# Tuning a minibinder against a bacterial HTH marR-type domain-containing protein

Target sequence: MSTPIPSELRNLARYREALRKLFRATELAARNIGLTPQQHLLLVGAAGLGGTEGVSISRLADFLQLRHHTVVELVDRAEAQGYVIRKENPANKREVLVVVTPAGLRKLKQLSTEHRRELQFMRRRMDILDIERVSTRGPRRP

Starting binder: MSILEQLREAARGDEPEFAFFRQFFDRARTLEELKELLREGARRMGAYAPVFRFTLEYVESLEREQ

The predicted pose of the binder on its target:
Amino acid sequence: MSTPIPSELRNLARYREALRKLFRATELAARNIGLTPQQHLLLVGAAGLGGTEGVSISRLADFLQLRHHTVVELVDRAEAQGYVIRKENPANKREVLVVVTPAGLRKLKQLSTEHRRELQFMRRRMDILDIERVSTRGPRRP
Amino acid sequence: MSILEQLREAARGDEPEFAFFRQFFDRARTLEELKELLREGARRMGAYAPVFRFTLEYVESLEREQ
């Protein structure tokens, strides 16, 4: 039985910590502009996967790892807030496409600004994960 | 442990939002495929673009150390 490589294990632990902090920053940014984390992920997924043409609820459910009816509820809420609309898929009338509205896109842009501010605030703590700078310079200590 | 396996393990946990990123790591069969998915995410995923860019930089740094 061999011992694990210390730098690899340390890098994994630090990356995991960085991901957790990025999730927290995203959650705080969403809350600051009145979105729940699930509403935020819905809008990100709809805009990212669907663009201007839209994305099916089934595809969103797979992307979010949620049951179809749960995504229907999220879409209902987002539609009531004016962030998305439903439209028919011209290729399949049984399928509903979710399209992010201009208001939803503005909310995502607002969130991106808040998210960037939170990431900038956390940047000093994430300097621990600056492996490239360590390899080209003398050591930096956290 | 491969870089892909390390990333999949890093995204495991009790945070629901990690399921979102696990899908990207699980869909990629190769590191090259993963990097392409991360580049696309950095371009398209709005508020999450920094997360994809950060992950891409991390992957590239791990490759350089191998």
């Amino acid at each position: 039985m061999s011992t694990p490589i210390p730098s690899e294990l340390r890098n994994l632990a630090r990356y995991r910590e960085a991901l957790r902090k990025l999730f927290r920053a995203t959650e705080l940014a969403a809350r600051n502009i009145g979105l729940t984390p699930q509403q935020h992920l819905l809008l990100v997924g709809a805009a990212g996967l669907g663009g201007t043409e839209g994305v099916s609820i089934s595809r969103l459910a797979d992307f979010l790892q949620l049951r179809h009816h749960t995504v229907v509820e999220l879409v209902d809420r987002a539609e009531a807030q004016g962030y998305v609309i439903r439209k028919e898929n011209p290729a399949n009338k049984r399928e509903v496409l979710v399209v992010v509205t201009p208001a939803g896109l503005r909310k995502l842009k607002q969130l991106s600004t808040e998210h960037r501010r939170e990431l900038q605030f956390m940047r000093r703590r994430m300097d621990i994960l600056d492996i490239e700078r360590v390899s080209t310079r003398g050591p930096r200590r956290p | 442990m491969s870089i892909l396996e390390q990333l999949r393990e890093a995204a495991r946990g009790d945070e629901p939002e990690f399921a979102f990123f696990r899908q990207f790591f699980d869909r990629a069969r190769t590191l090259e495929e993963l990097k392409e998915l991360l580049r696309e995410g950095a371009r398209r995923m709005g508020a999450y673009a920094p997360v994809f860019r950060f992950t891409l930089e991390y992957v590239e740094s791990l490759e350089r150390e191998q």

Every structure and outcome here is computed, so all statements about binding are predictions rather than experimental findings.

## The binder's helices and first loop

What does R44K/R64T do in helices 3 and 4, where neither arginine has a known partner because the starting binder cannot be placed reliably? The predicted effect is about neutral. The pose stays uncertain, and the start remains the running best.

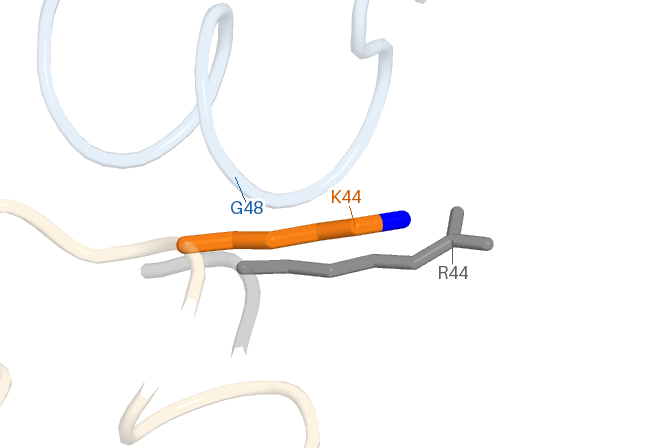
R44K near target G48, with the old side chain gray, the new one orange and target residues blue. These views use one predicted model apiece and draw its polar contacts as dashes; the text follows the consensus of the predictions, so the two can differ.

How about E17D/T55V, which shortens an acid in helix 2 and removes a hydroxyl in helix 4, again without known contacts? The predicted effect is negative. With no dependable pose, contacts cannot say why.

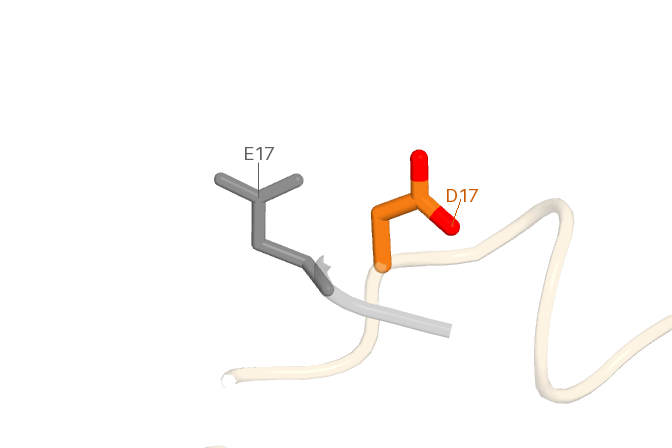
E17D in an overlay, with no target residue close enough to draw.

Does reversing a loop charge with E15K help, given that E15 has no established partner either? The predicted effect is roughly neutral, and the binder's placement is still unresolved.

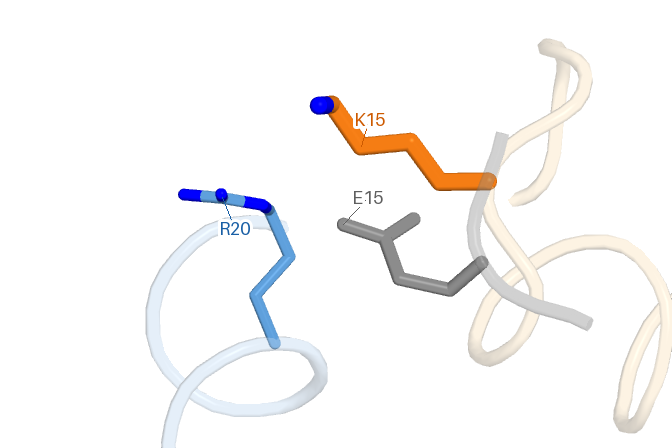
E15K beside target R20.

What if E17G removes the helix 2 acid altogether, still on the unplaced starting binder? The predicted effect is strongly positive, making this the running best. A credible pose appears, with G17 grazing target L19 and F23. Glycine probably lets the helix approach a greasy patch where either glutamate or aspartate would be bulky and costly to bury.

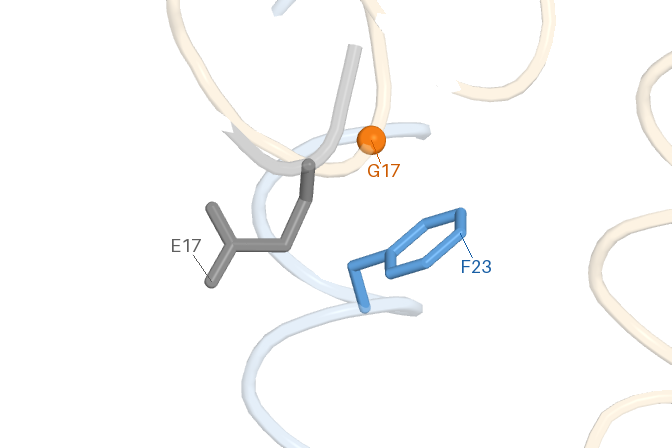
E17G near target F23, with the old binder overlaid on the new pose.

## The surface around target F23

Binder Y48, in helix 4, rests against target F23, T26, H40, L41 and V44, so can Y48F dispense with its hydroxyl? The predicted effect is strongly negative. The ring loses target V44, while binder F24 leaves target F63 and binder E40 loses its salt bridge to target R59. Binder S61 picks up target I131. Those distant losses may matter more than the hydroxyl itself.

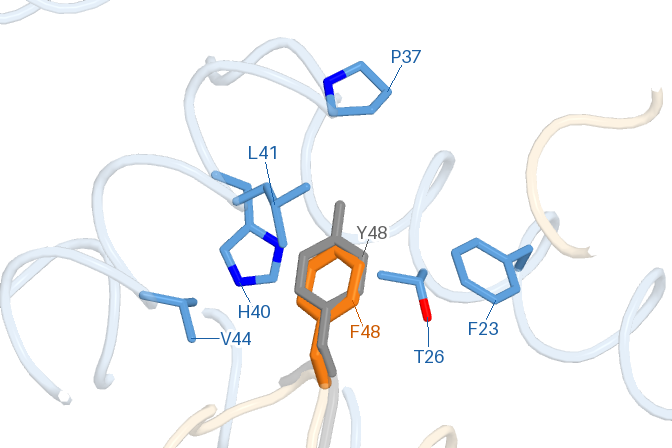
Y48F among target F23, T26, H40, L41 and V44.

What follows from E15Q/F18M/Y58L, when binder E15 pairs with target R20, F18 lies against target R16 and L19, and Y58 meets target Y15? Here too the predicted effect is strongly negative. The pose shifts: Q15 only brushes target F23 and E27, M18 moves to target R20 and F23, and L58 touches target Y15 and I131. Losing the salt bridges to target R20 and R59 plausibly contributes, though no swap is isolated.

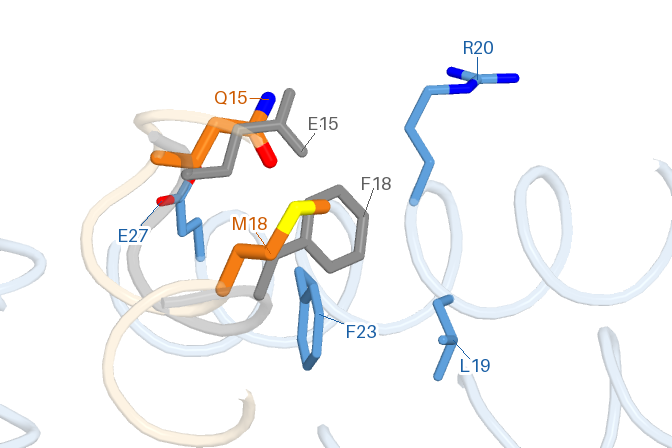
F18M and E15Q near target L19, R20, F23 and E27, with the old binder overlaid.

How does E15D/L37F/Y48F fare, changing the acid paired with target R20, a helix 3 leucine that skims target F63, and the tyrosine beside target F23? The predicted effect is positive, and all three swaps enter the running best. D15 keeps the salt bridge, F37 packs against target F63, and F48 retains the tyrosine's neighbors, including target V44. Since Y48F alone does poorly, its companions probably compensate, perhaps through the added aromatic packing.

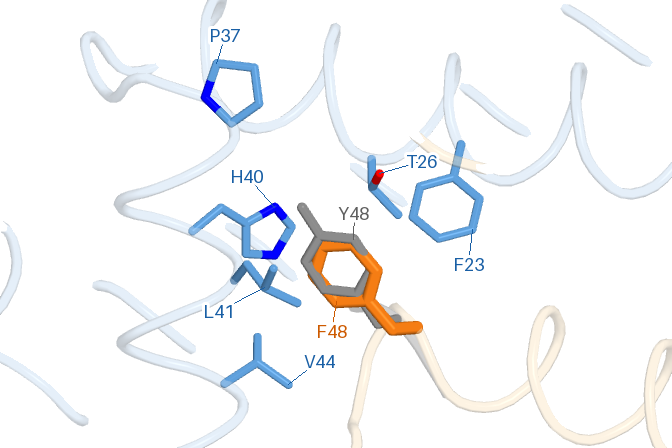
Y48F within reach of target F23, T26, H40, L41 and V44.

Can the binder take F20N/F52L/F54Y, where F20 touches target F23, L64 and Q65, F52 touches target F63, and F54 touches target A18 and L22? The predicted effect is sharply negative, and no reliable pose remains. Each swap shrinks a hydrophobic contact or makes it more polar, so any could be responsible.

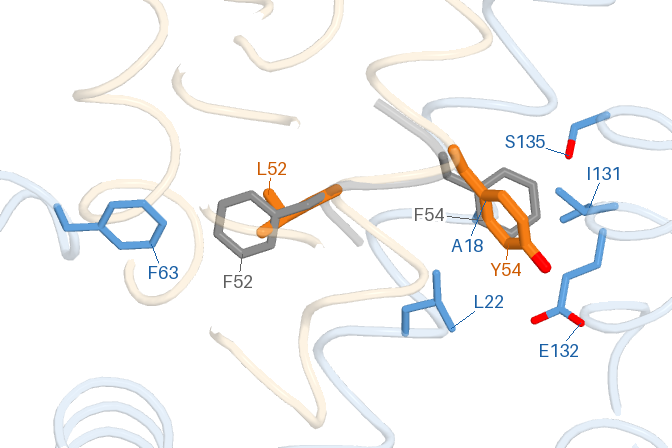
F54Y and F52L overlaid on the earlier pose, near target A18, L22 and F63.

Binder F18 covers target R16, L19 and R20, and V51 sits against target L19, L22 and F23; what does F18E/V51L bring? It has a strongly negative predicted effect. E18 forms a salt bridge with target R16 and L51 keeps the valine's partners, but binder D15 loses target R20 and binder F37 loses target F63. The new charge pair may not repay the ring's packing, or leucine may be too large here.

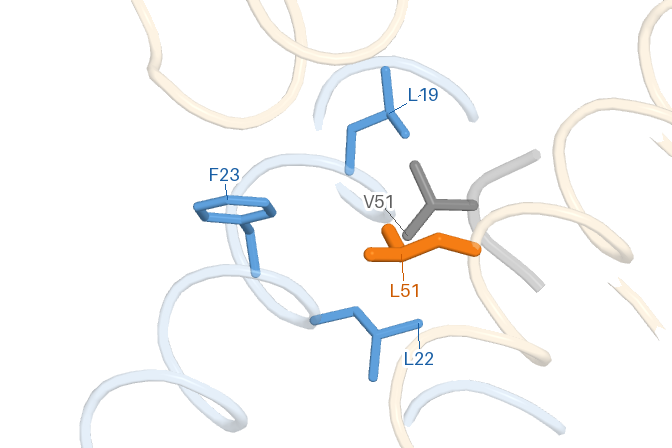
V51L against target L19, L22 and F23.

What about R12E/F20V/E65H, when binder R12 hydrogen-bonds through its backbone to target R16, F20 reaches target F23, L64 and Q65, and E65 sits near the like-charged target E8? The predicted effect is strongly negative, leaving the binder without a trustworthy placement. Loss of the F20 ring is a suspect, though the swaps cannot be separated.

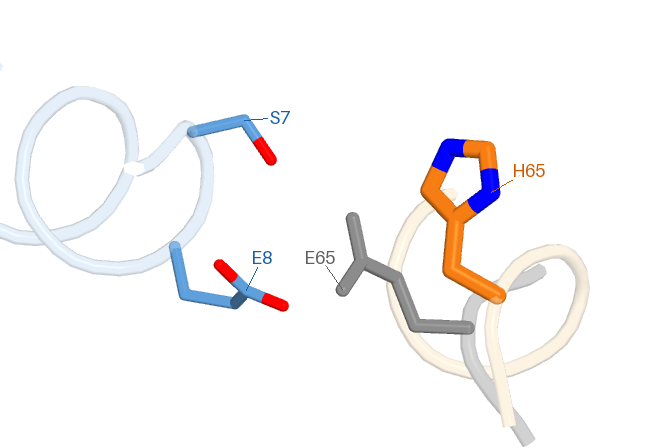
E65H overlaid on the earlier pose, beside target S7 and E8.

Is there room for A11Q/F48Y/F52H, given that binder A11 grazes target R16, F48 nestles between target F23 and V44, and F52 leans on target F63? Again the predicted effect is strongly negative, and the pose becomes uncertain. Tyrosine at 48 is compatible with an earlier pose, so suspicion falls more on the larger Q11 or the more polar H52.

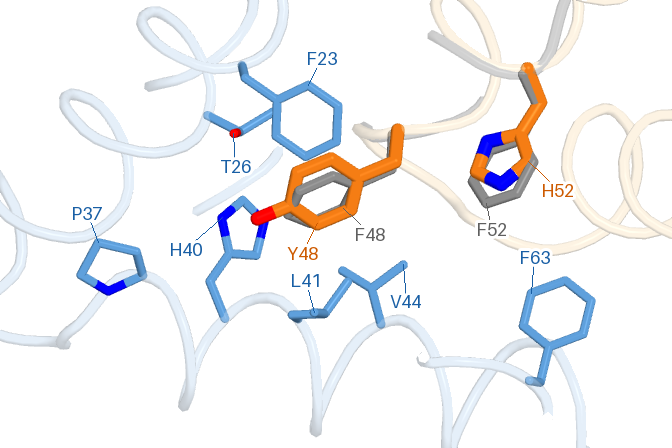
F48Y and F52H overlaid on the earlier pose, near target F23, H40, V44 and F63.

## The target helix from Y15 to F23

Binder A10, in helix 1, touches target Y15 and makes a backbone hydrogen bond to target R16, so how does A10V turn out? This small swap has a large negative predicted effect, with no convincing pose left. A bulkier side chain probably hinders the backbone's close approach, and valine also suits helices less well than alanine.

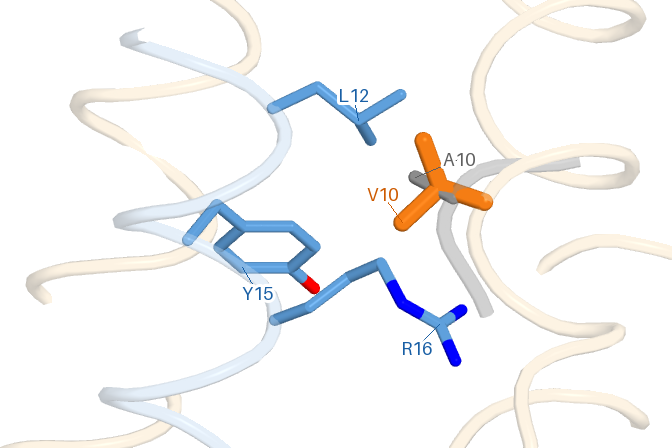
A10V overlaid on the earlier pose, near target L12, Y15 and R16.

What happens with A11L/F54L, replacing the alanine that skims target R16 and the ring on target A18 and L22? The predicted effect is strongly negative. L54 adds target Y15 and L19 to those contacts, but L11 only brushes target Y15, R16 and L19. Binder F21, F37 and E40 lose target L19, F63 and R59 respectively. Extra bulk at 11 may disturb how the binder sits.

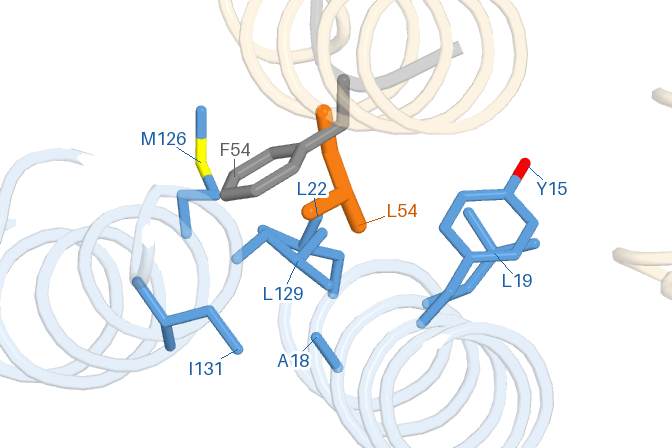
F54L among target Y15, A18, L19 and L22.

And R29E/V51A, which changes a loop residue with no lasting target contact and trims the valine on target L19, L22 and F23? The predicted effect is positive, so both swaps join the running best. E29 still has no steady partner, and A51 touches only target F23. A smaller residue may let helix 4 settle more comfortably, although the charge reversal could also contribute.

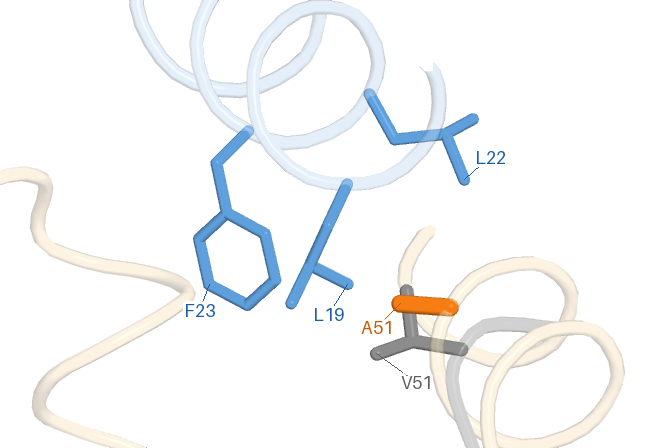
V51A facing target L19, L22 and F23.

## The patch around target G48 and F63

Binder R44 packs against target G48 and hydrogen-bonds to its backbone, but lies near the like-charged target R59; what does R44M make of that? The predicted effect is strongly negative. M44 keeps the packing without the hydrogen bond, and binder F52 loses target F63. In this pose, the bond seems worth more than relief from charge repulsion.

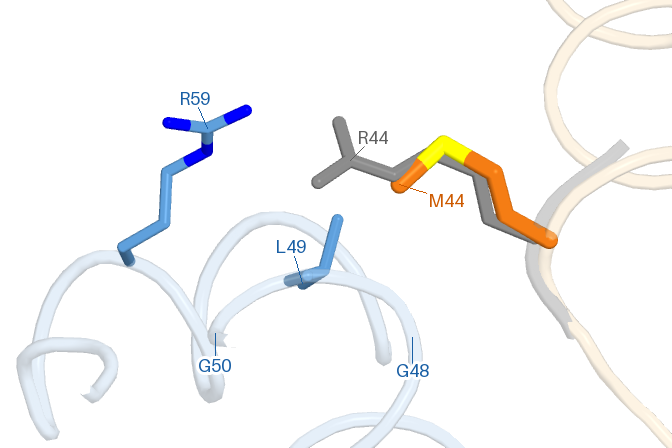
R44M near target G48, L49 and R59.

How does helix 2 respond to F24I/F25H, where F24 contacts target F63 and Q65 and F25 just reaches target Y15? The predicted effect is heavily negative, and the binder can no longer be placed with confidence. The swaps may weaken interface packing, the binder's own core, or both.

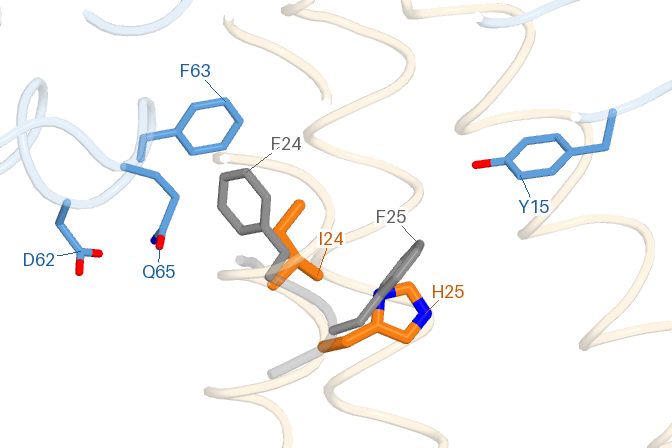
F24I and F25H overlaid on the earlier pose, near target Y15, F63 and Q65.

What of F24Y/M45I, altering that same F24 ring and the helix 3 methionine lying across target V44, G45 and F63? The predicted effect is strongly negative. The pose shifts, with Y24 hydrogen-bonding to the backbone of target L64 and I45 touching only target L41. Binder R27 loses its salt bridge to target D62, and binder R12 its backbone bond to target R16. Branched isoleucine may lack methionine's flexible reach, or the new hydroxyl may draw the binder aside.

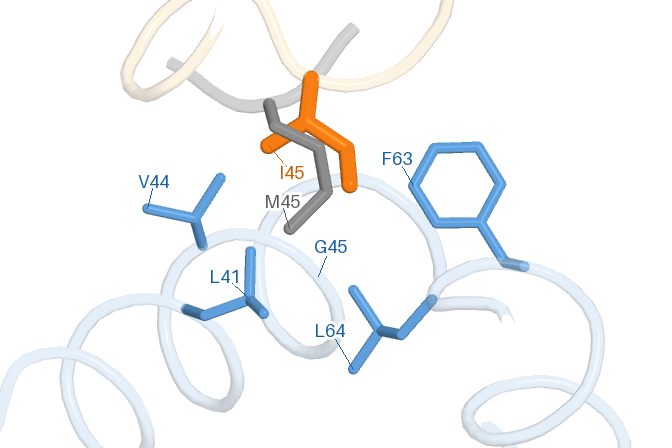
M45I near target L41, V44, G45 and F63.

## The contacts near target H115 and Y15

Where does A47S/F54L/E65T lead, with binder A47 against target H115, F54 on target A18 and L22, and E65 near the acidic target E8? The predicted effect is positive, and this becomes the running best. S47 hydrogen-bonds to target H40 and, through its backbone, to target H115. L54 spans target Y15, A18, L19 and L22, while T65 has no steady contact. New bonds, broader packing and less repulsion could all help. F54L also appears in a step that fares poorly, so it earns no separate credit.

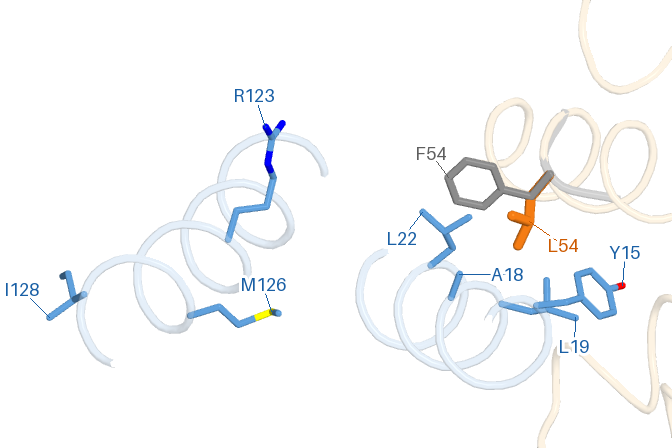
F54L alongside target Y15, A18, L19 and L22.

What does A10L/F20G/S47A do, when binder A10 bonds through its backbone to target R16, F20 packs on target F23 and L41, and S47 bonds to target H40 and H115? The predicted effect is strongly negative. L10 touches target L12 but loses the bond to R16, as does binder R12. G20 only grazes target F23, and A47 keeps target H115 but loses H40. Any of these losses could explain the decline.

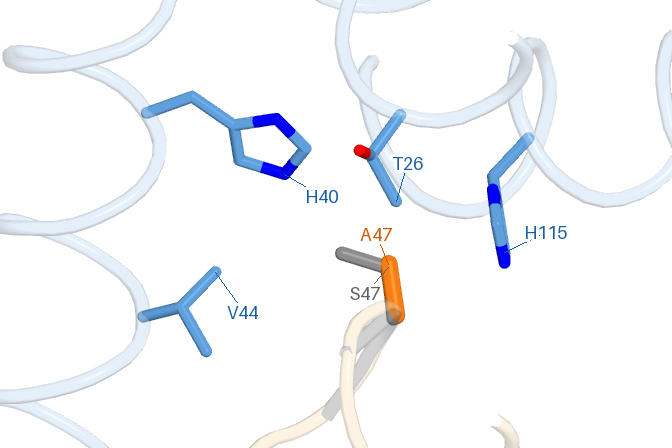
S47A near target T26, H40, V44 and H115.

## The whole interface

The best design overall carries E15D/E17G/R29E/L37F/A47S/Y48F/V51A/F54L/E65T. It has a confidently modelled interface and is predicted to bind far better than the start.

Final binder: MSILEQLREAARGDDPGFAFFRQFFDRAETLEELKEFLREGARRMGSFAPAFRLTLEYVESLERTQ

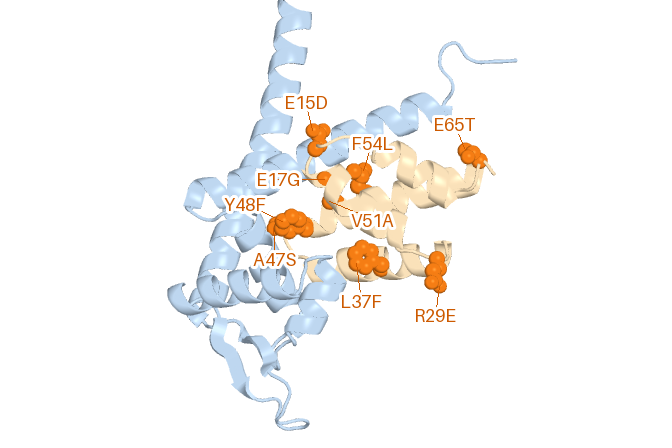
The final complex, with the target pale blue, the binder pale orange and changed side chains as orange spheres.

The predictions favor hydrophobic cover for target L19, L22, F23, L41 and V44, supplied by binder F18, F20, F21, F48 and L54. Target F63 is met by binder F37, M45 and F52, and target Y15 by binder T55 and Y58. Small residues are favored where the helices come close: glycine at binder 17, alanine at 10 and, less certainly, alanine at 11 and 51.

Around this core, the preferred design pairs binder D15 with target R20, E40 with target R59, and R27 with target D62. Binder R44 bonds to the backbone of target G48, and S47 to target H40.

The predictions argue against an acid at binder 17, added bulk at 10 and a nonpolar residue at 44. They also caution against replacing the rings at 18, 20, 24 and 52, although those swaps are tested only in combination.